# Side-chain swaps in an antibody Fv against Enterococcus SseB

The target is the enhanced serine sensitivity protein SseB C-terminal domain-containing protein from Enterococcus, possibly just one domain of it.

Target sequence: MSIGIPREYPEFFVDKCKKIFKKETKINKAFLLQMVRKNLQKSYLLVIDSKDEDQILPYVSISNKVQKYLGKEDILDIISLNSDFGRNVTKEYNPFYEK

Starting Fv (heavy chain H: and light chain L:, each numbered sequentially): VH: QVQLVQSGAEVKKPGSSVKVSCKASGGSIEDYAISWVRQAPGQGLEWMGWIFLLYGMTNYAQKFQGRVIITADESSNTAYMELNSLKSEDTAVYYCAKGMGRTKVSVVGLNTGILDIWGQGTMVTVSS VL: DIVLTQTPLSLPVSLGDQASISCRSSQSLQNSDGENFLHWYLQKPGQSPKLLIYKASERYSGVPDRFSGSGSGTDFTLKISRVEAEDLGVYFCSQVVRKARITFGAGTKLELK

Predicted structure:
Amino acid sequence: MSIGIPREYPEFFVDKCKKIFKKETKINKAFLLQMVRKNLQKSYLLVIDSKDEDQILPYVSISNKVQKYLGKEDILDIISLNSDFGRNVTKEYNPFYEK
Amino acid sequence: QVQLVQSGAEVKKPGSSVKVSCKASGGSIEDYAISWVRQAPGQGLEWMGWIFLLYGMTNYAQKFQGRVIITADESSNTAYMELNSLKSEDTAVYYCAKGMGRTKVSVVGLNTGILDIWGQGTMVTVSS
Amino acid sequence: DIVLTQTPLSLPVSLGDQASISCRSSQSLQNSDGENFLHWYLQKPGQSPKLLIYKASERYSGVPDRFSGSGSGTDFTLKISRVEAEDLGVYFCSQVVRKARITFGAGTKLELK
């Protein structure tokens, strides 16, 4: 399994996410990564830093808003930056969104 | 169809440890979270933690932090729960359960907390 | 952690009765889109729990339509329109909206009078 910046960066999706996040006062920053499994299955990882990192419901609301901007075959997982995994996979990358 | 089959009943002494296994069939254990939930005799359900192997993520209930270790092995398609420093109060049936699978857009931690398939349970008795 | 309070703790019924079980949450389980993240399980005697209702009102696969869930925010109800013998057991509500940690209500035992 490998995780990094998407080789084919989804510019349209990211641009829509930026607009959504500007309206969300609780979102501090966001990262977009891509996970590629050994079987070559791909999924996007949206790693979000939020003011209230303990609440999961705002992440659900974000998922509902961004879903329509994904391609038909795209899969997306939303992960809190306030997690060991979220911190580790984002260490060497820049956020695409920062308030 | 996913099925979860747990290891057999155990009798343990106070101060010892137990490791319960949960073997999945009908799907890869990597693709969903596995929670561990226990039930003391005559009592309600108590969530202990989950593992989502795909992300190498674990999450533990605060009560069990430092005493429980949840692991999983993709090659054997098996999850494990180890509970250390056993006390008589740890006598319970221990269940593994899988979270609902990933959708097109998933929030890690939400669908993983809706437990749709449960193992048969493993009785652990702690007595001197 | 979010506390779920179930009432009643014991509900004696006759077969064919309507039954109603309440779950109250210490915090709202509703998101900004109006979705409610409260789940219901049934544990029949000697069996593992099984999922009945998720997201307050969605019946899980294979669950009879005599089971219905409703409510929003902090107050939720599970109804059984006509209790059958196979419905007897303990009902638990559950949530996972804070810290990705699952909590359960204490349970409601549905039993014959």

All structures here are computed models, and the binding outcomes are predictions drawn from them, not measurements.

## Round 1: H:Arg102 to Ser, L:Val96 to Ser

Swapping H:Arg102 to Ser and L:Val96 to Ser sharply reduces predicted binding, so the starting design stays.

H:Arg102, in CDR-H3, forms a salt bridge with target Asp77, although it also sits near the like charge of target Arg37. L:Val96, in CDR-L3, only grazes target Ile56. The variant cannot be placed reliably on the target. Serine is too short and has no charge to replace the salt bridge, which makes that loss a plausible cause, but the two swaps are not separated here.

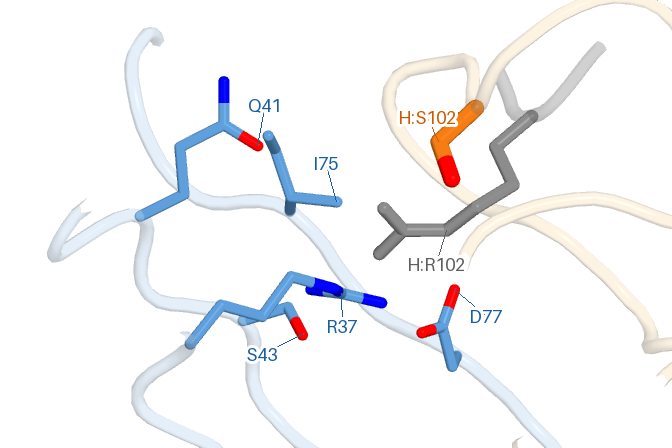
H:Arg102 to Ser near target Arg37, Ile75 and Asp77, with the old side chain gray, the new one orange and target residues blue. Each close-up shows one of several predicted models, with close polar atoms joined by dashes; the text counts only contacts that most of the models share.

## Round 2: L:Val96 to Ile

With L:Val96 to Ile alone, predicted binding is essentially unchanged, and the swap is not kept.

Isoleucine adds one carbon while staying hydrophobic and beta-branched. Like valine, it just brushes target Ile56, so the extra bulk finds no new surface in this design.

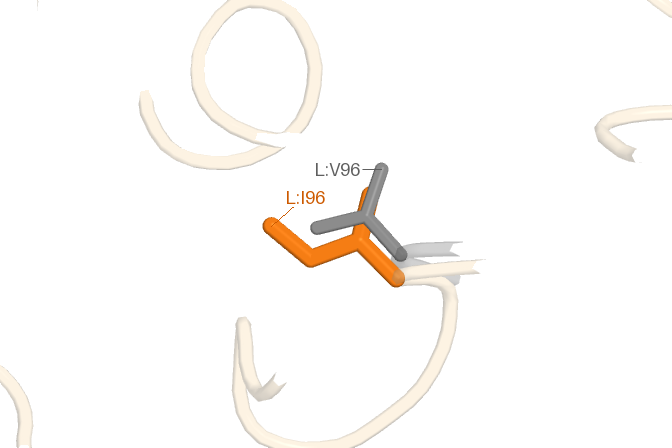
L:Val96 to Ile, with no target residue close enough to be drawn.

## Round 3: L:Arg98 to Trp

L:Arg98 to Trp leaves the modelled interface about as good as before, so arginine stays.

This CDR-L3 arginine lies against target Asp54 and forms a salt bridge with it. Tryptophan gives up the charge pairing but rests against both Asp54 and Gln55 in that target loop. Either the broader contact makes up for the loss, or the salt bridge contributes little.

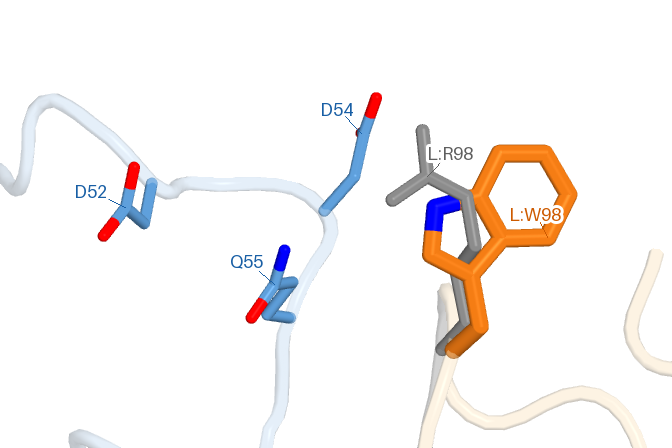
L:Arg98 to Trp beside target Asp52, Asp54 and Gln55.

## Round 4: H:Ser106 to Asp, L:Val97 to Ile

The modelled interface deteriorates with H:Ser106 to Asp and L:Val97 to Ile, and both are dropped.

H:Ser106 makes backbone-to-backbone hydrogen bonds with target Leu76 and Ile78, running alongside a target strand. Aspartate preserves those bonds but puts a negative charge next to target Asp77. L:Ile97 does what valine did, bonding to the backbone of target Ile56 and leaning on Leu57. Elsewhere, H:Glu30 loses its salt bridge to target Arg37, and H:Met57 leaves target Phe85. Charge repulsion is the likeliest explanation, though neither swap is tested alone.

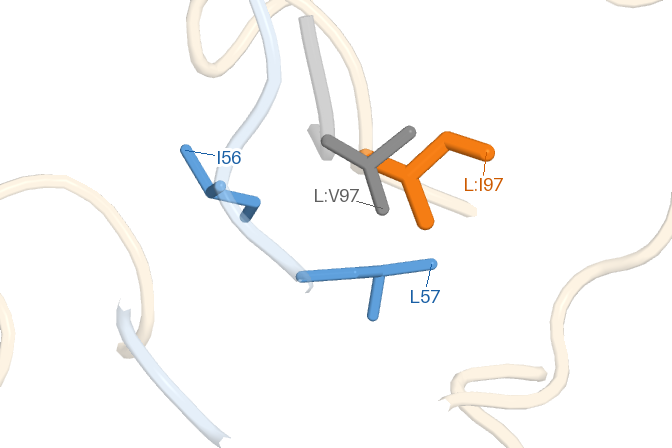
L:Val97 to Ile next to target Ile56 and Leu57.

## Round 5: L:Asn31 to Asp

Changing L:Asn31 to Asp makes no real difference to predicted binding, and the starting design remains the best design so far.

Both side chains rest against target Leu57 from CDR-L1. They are nearly the same shape, and the new charge gains no partner. Nearby L:Glu35 loses its hydrogen bond to target Asn64, with no evident net cost.

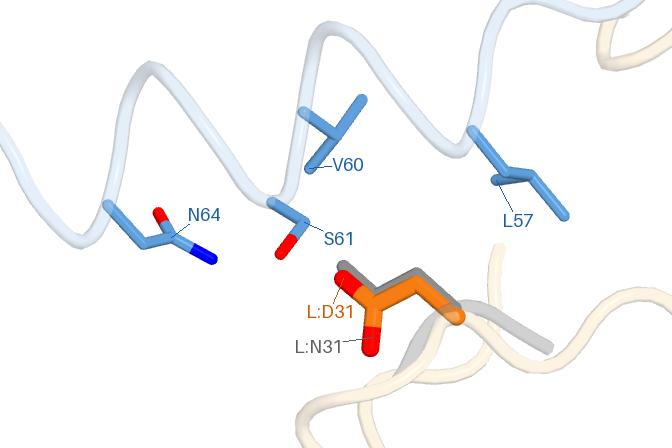
L:Asn31 to Asp near target Leu57, Val60, Ser61 and Asn64.

## Round 6: H:Ser106 to Arg, H:Gly109 to Asn, H:Leu110 to Glu, L:Ser32 to Glu

Together, H:Ser106 to Arg, H:Gly109 to Asn, H:Leu110 to Glu and L:Ser32 to Glu improve predicted binding. This becomes the best design so far, and all four carry forward.

H:Arg106 keeps the backbone pairing and adds a salt bridge to target Asp77, the same residue that aspartate would be expected to repel. H:Gly109 hardly reached target Ile56, whereas asparagine touches target Ser80 and hydrogen-bonds to its backbone. H:Leu110 made hydrophobic contact with target Ile56 and Val60. Glutamate instead lies along Leu57, Pro58 and Tyr59, and hydrogen-bonds to the backbone of Tyr59 and Val60, as suits an acidic side chain near the start of a helix.

L:Glu32 trades serine's hydrogen bond to target Ser61 for simple contact there and a salt bridge with target Lys65, though it approaches the like charge of target Glu24.

Around these swaps, H:Arg102 now touches target Ile75 and no longer crowds the charge of Arg37. H:Val108 gains contact with target Asp77, while H:Met57 leaves target Phe85. Better charge matching may underlie the gain, but no single swap can take the credit.

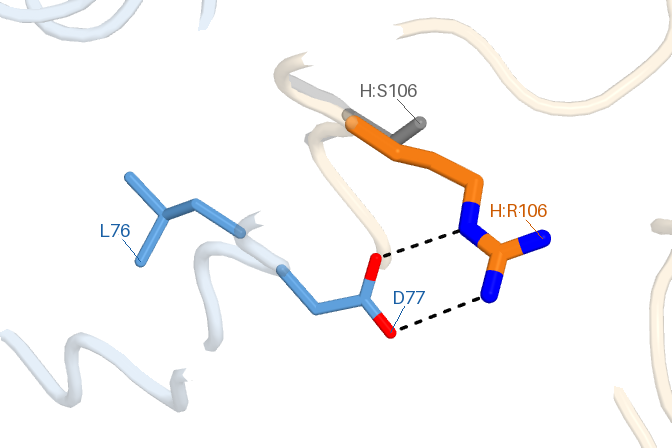
H:Ser106 to Arg alongside target Leu76 and Asp77.

## Round 7: H:Thr112 to Pro, L:Lys99 to Phe

The modelled interface improves with H:Thr112 to Pro and L:Lys99 to Phe, and both join the best design so far.

L:Lys99 touched target Asp54 in the starting design but has no steady contact after round 6. Phenylalanine restores both the packing and the backbone-to-backbone hydrogen bond there. H:Thr112 only skimmed target Val60, and proline makes no lasting target contact, so any benefit from it would be indirect, perhaps through stiffening CDR-H3. H:Met57 also settles against target Ile79, while H:Asn109 loses its bond to target Ser80. Either swap, or both, could be responsible.

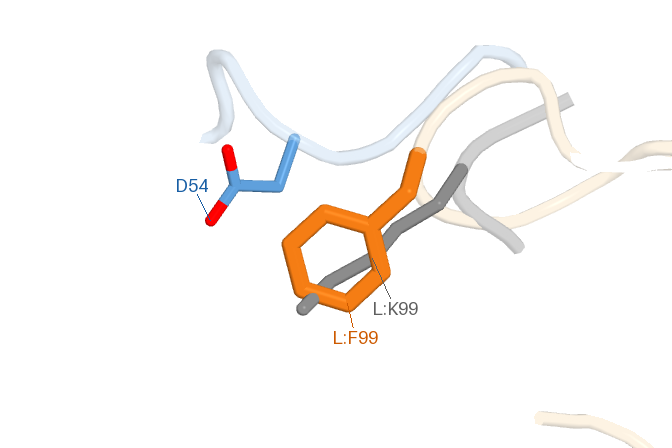
L:Lys99 to Phe beside target Asp54.

## Round 8: L:Val96 to Ile

On this background, L:Val96 to Ile is expected to help, and it is carried forward.

The contacts do not explain why: valine now sits against target Ile56, and isoleucine only grazes it. The same swap was neutral in round 2, so its value seems to depend on the surrounding residues. A neutral swap can be worth retesting once its neighbours have changed.

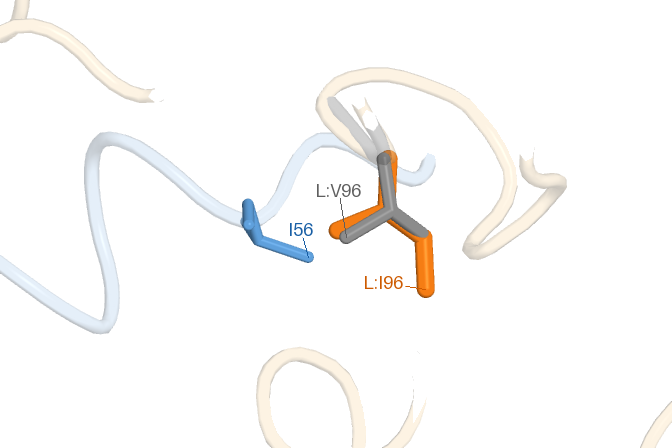
L:Val96 to Ile near target Ile56.

## Round 9: L:Phe99 to His

Predicted binding holds steady with L:Phe99 to His, so phenylalanine stays.

Histidine keeps both the packing and the backbone hydrogen bond with target Asp54, which suggests that a smaller, more polar ring serves equally well. In CDR-H2, contact with target Ile79 passes from H:Met57 to H:Tyr55.

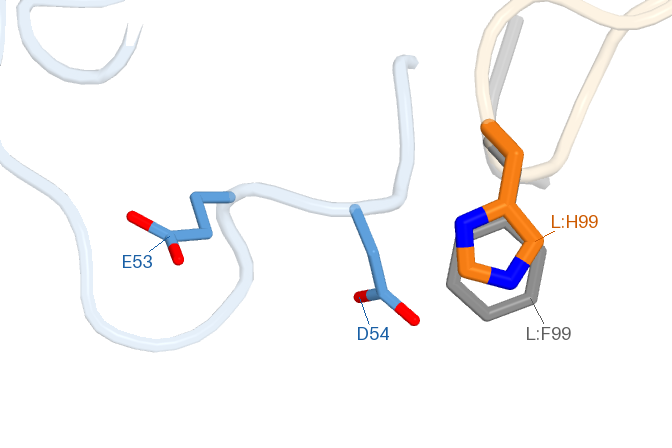
L:Phe99 to His beside target Glu53 and Asp54.

## Round 10: H:Tyr55 to Ala

H:Tyr55 to Ala is expected to hurt badly, and it is discarded.

This CDR-H2 tyrosine nestles among target Met35, Leu45, Asp77 and Phe85, and hydrogen-bonds to Asp77. Its ring suits the hydrophobic patch, and its hydroxyl suits the neighbouring carboxylate. Alanine offers neither, and the model no longer settles on a dependable binding mode. As a lone swap, this is strong evidence that the side chain matters, though it does not separate the ring's role from the hydroxyl's.

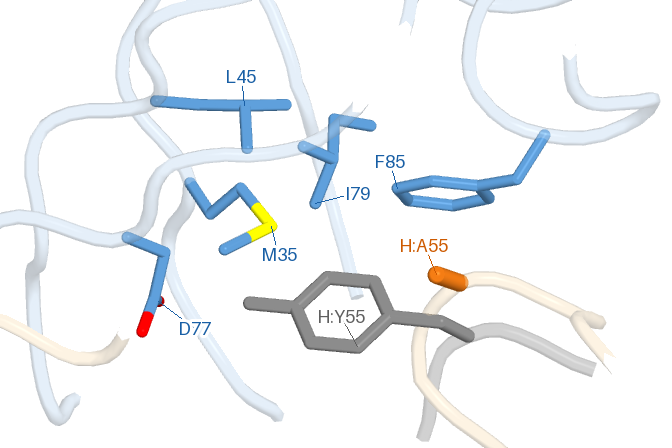
H:Tyr55 to Ala among target Met35, Leu45, Asp77, Ile79 and Phe85.

## Round 11: H:Arg102 to Lys, L:Phe99 to His

Pairing H:Arg102 to Lys with L:Phe99 to His reduces predicted binding, and neither is kept.

Lysine retains the contact with target Ile75 and the salt bridge to Asp77, but loses arginine's hydrogen bond to the backbone of target Leu76. L:His99 again holds on to target Asp54. Added contact between H:Arg106 and target Asp77, and a hydrogen bond from L:Asn31 to target Ser61, do not make up the difference.

Since histidine alone was neutral in round 9, lysine is the probable cause. Positive charge alone seems insufficient here, perhaps because arginine's broad guanidinium group can reach a carboxylate and a backbone carbonyl at once.

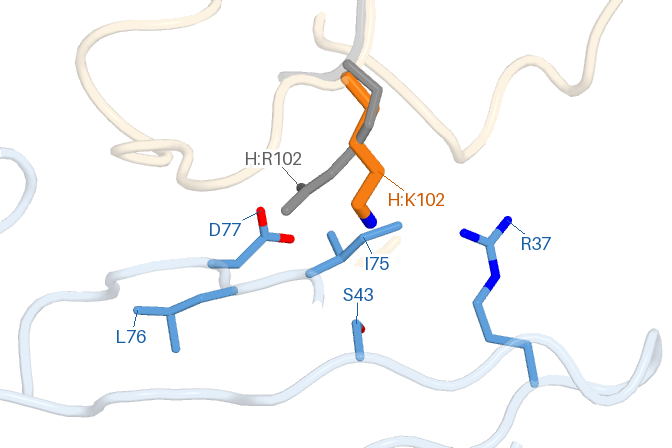
H:Arg102 to Lys near target Arg37, Ile75, Leu76 and Asp77.

## Round 12: H:Glu30 to Thr, H:Arg106 to Asp, H:Val107 to Ser, L:Leu29 to Val

With H:Glu30 to Thr, H:Arg106 to Asp, H:Val107 to Ser and L:Leu29 to Val, the modelled interface deteriorates severely. The best design so far stands.

No trustworthy pose emerges, so only the old contacts offer clues. H:Glu30, in CDR-H1, paired with target Arg37, and H:Arg106 with target Asp77. H:Val107 filled a hydrophobic spot among target Tyr59, Val60 and Ile78, while L:Leu29 scarcely touched target Leu57. The swaps remove charge pairing, put an acid back beside Asp77 and offer a polar group to a greasy surface. That fits round 4, but the damage cannot be assigned to any one swap.

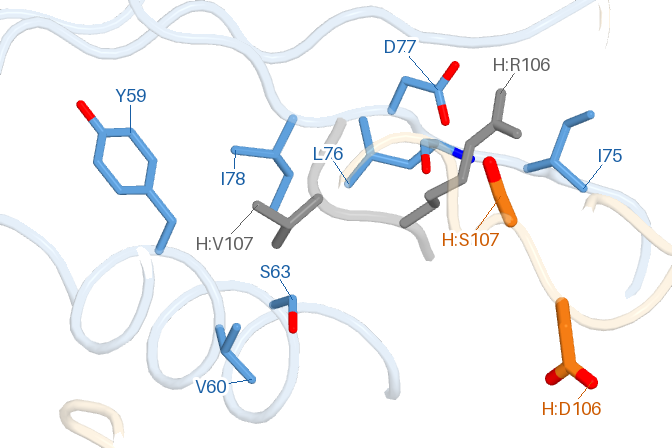
H:Val107 to Ser and H:Arg106 to Asp, laid onto the earlier design's pose, near target Tyr59, Val60, Leu76, Asp77 and Ile78.

## Round 13: L:Phe99 to Tyr

L:Phe99 to Tyr is predicted to be about neutral and is not adopted.

Tyrosine makes the same backbone bond and packing contact with target Asp54, and its hydroxyl picks up no new target partner. Phenylalanine, histidine and tyrosine therefore look interchangeable here.

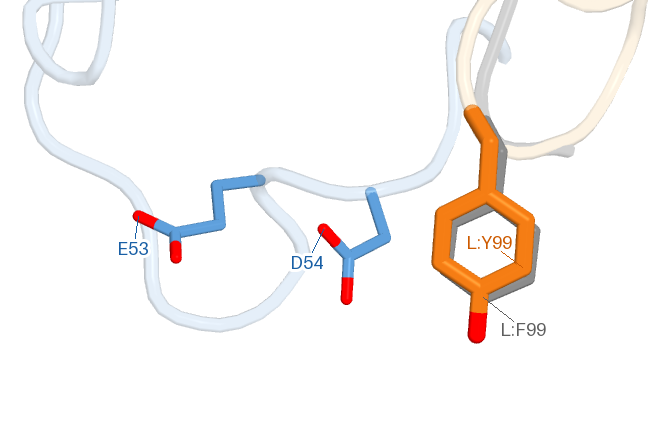
L:Phe99 to Tyr beside target Glu53 and Asp54.

## Round 14: L:Glu35 to Asp

Shortening L:Glu35 to Asp leaves predicted binding much the same, so glutamate stays.

The shorter CDR-L1 acid still hydrogen-bonds to target Asn64, and L:Asn31 gains a bond to target Ser61. This stretch of the target helix appears to tolerate either length.

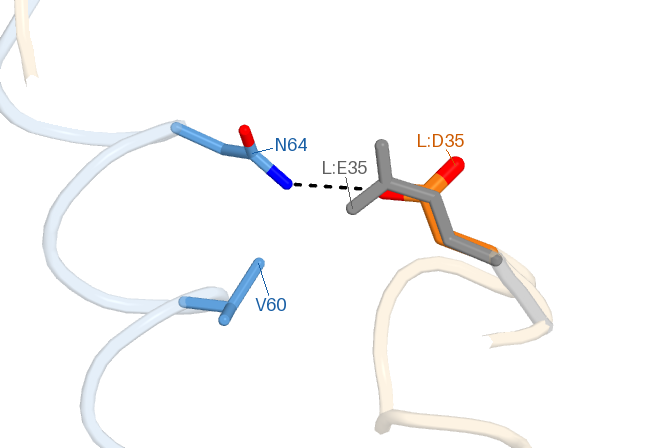
L:Glu35 to Asp near target Val60 and Asn64.

## Round 15: H:Lys104 to Arg, L:Asp33 to Thr, L:Glu35 to His, L:Phe37 to Leu

Predicted binding falls steeply with H:Lys104 to Arg, L:Asp33 to Thr, L:Glu35 to His and L:Phe37 to Leu, and none is kept.

H:Lys104 lies against target Leu70, hydrogen-bonds to the backbone of Gly71, Lys72 and Asp74, and pairs its own backbone with Leu76. Such a cluster of carbonyls suits a compact ammonium group and may not fit arginine. In CDR-L1, L:Asp33 bonds to target Ser61 and Asn64, L:Glu35 bonds to Asn64, and L:Phe37 covers Leu57 and Val60. The variant has no convincing placement on the target, and with both regions altered, the cause stays open.

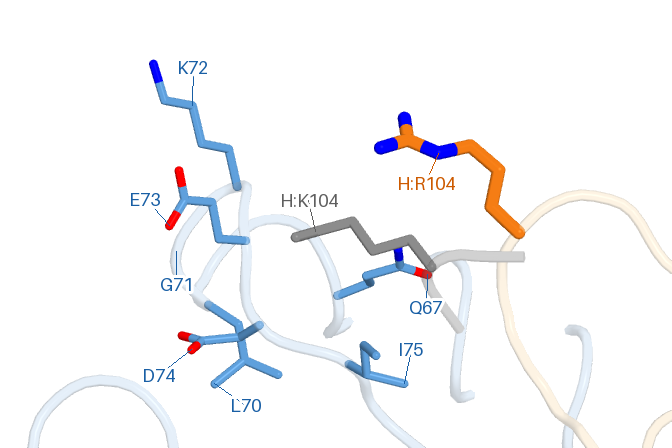
H:Lys104 to Arg near target Leu70, Gly71, Lys72 and Asp74.

## The final design

The best design overall comes from round 8. It carries H:Arg106, H:Asn109, H:Glu110, H:Pro112, L:Glu32, L:Ile96 and L:Phe99. Its predicted binding is far better than the start's, and its interface is modelled with confidence.

Final sequence: VH: QVQLVQSGAEVKKPGSSVKVSCKASGGSIEDYAISWVRQAPGQGLEWMGWIFLLYGMTNYAQKFQGRVIITADESSNTAYMELNSLKSEDTAVYYCAKGMGRTKVRVVNENPGILDIWGQGTMVTVSS VL: DIVLTQTPLSLPVSLGDQASISCRSSQSLQNEDGENFLHWYLQKPGQSPKLLIYKASERYSGVPDRFSGSGSGTDFTLKISRVEAEDLGVYFCSQIVRFARITFGAGTKLELK

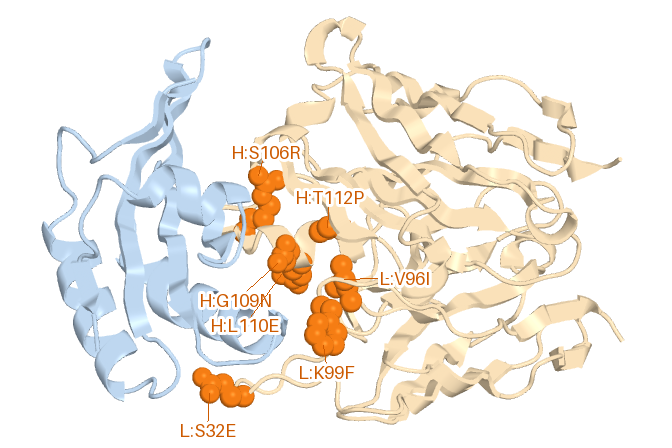
The whole final complex, with the target pale blue, the binder pale orange and side chains that differ from the start as orange spheres.

Not every contact from round 6 survives. H:Glu110 now rests only against target Ile56, and H:Asn109 no longer bonds to target Ser80.

## What this target wants from a binder

The predictions favor a CDR-H3 that pairs backbone to backbone with target Leu76 and Ile78, with complementary side chains around target Asp77. That means tyrosine at H:55 and arginine at H:102 and H:106. The evidence is most direct for H:Tyr55 and fairly good for H:Arg102, while H:Arg106 was only introduced in combination.

The modelled contacts also favor small hydrophobics at H:105, H:107 and H:108, lysine at H:104 for the target loop's carbonyls, and acids at H:30 and H:31 facing target Arg37. Along the target helix, they favor an acid at L:32 for Lys65, hydrogen-bond acceptors at L:33 and L:35 for Ser61 and Asn64, and phenylalanine at L:37 over Leu57 and Val60.

There is more freedom at L:31, L:98 and L:99, where any of the rings tried will do. Isoleucine at L:96 is favored only in the later background.

The predictions argue against an acid beside target Asp77, trimming H:Tyr55 to alanine, and assuming that lysine can stand in for arginine at H:102.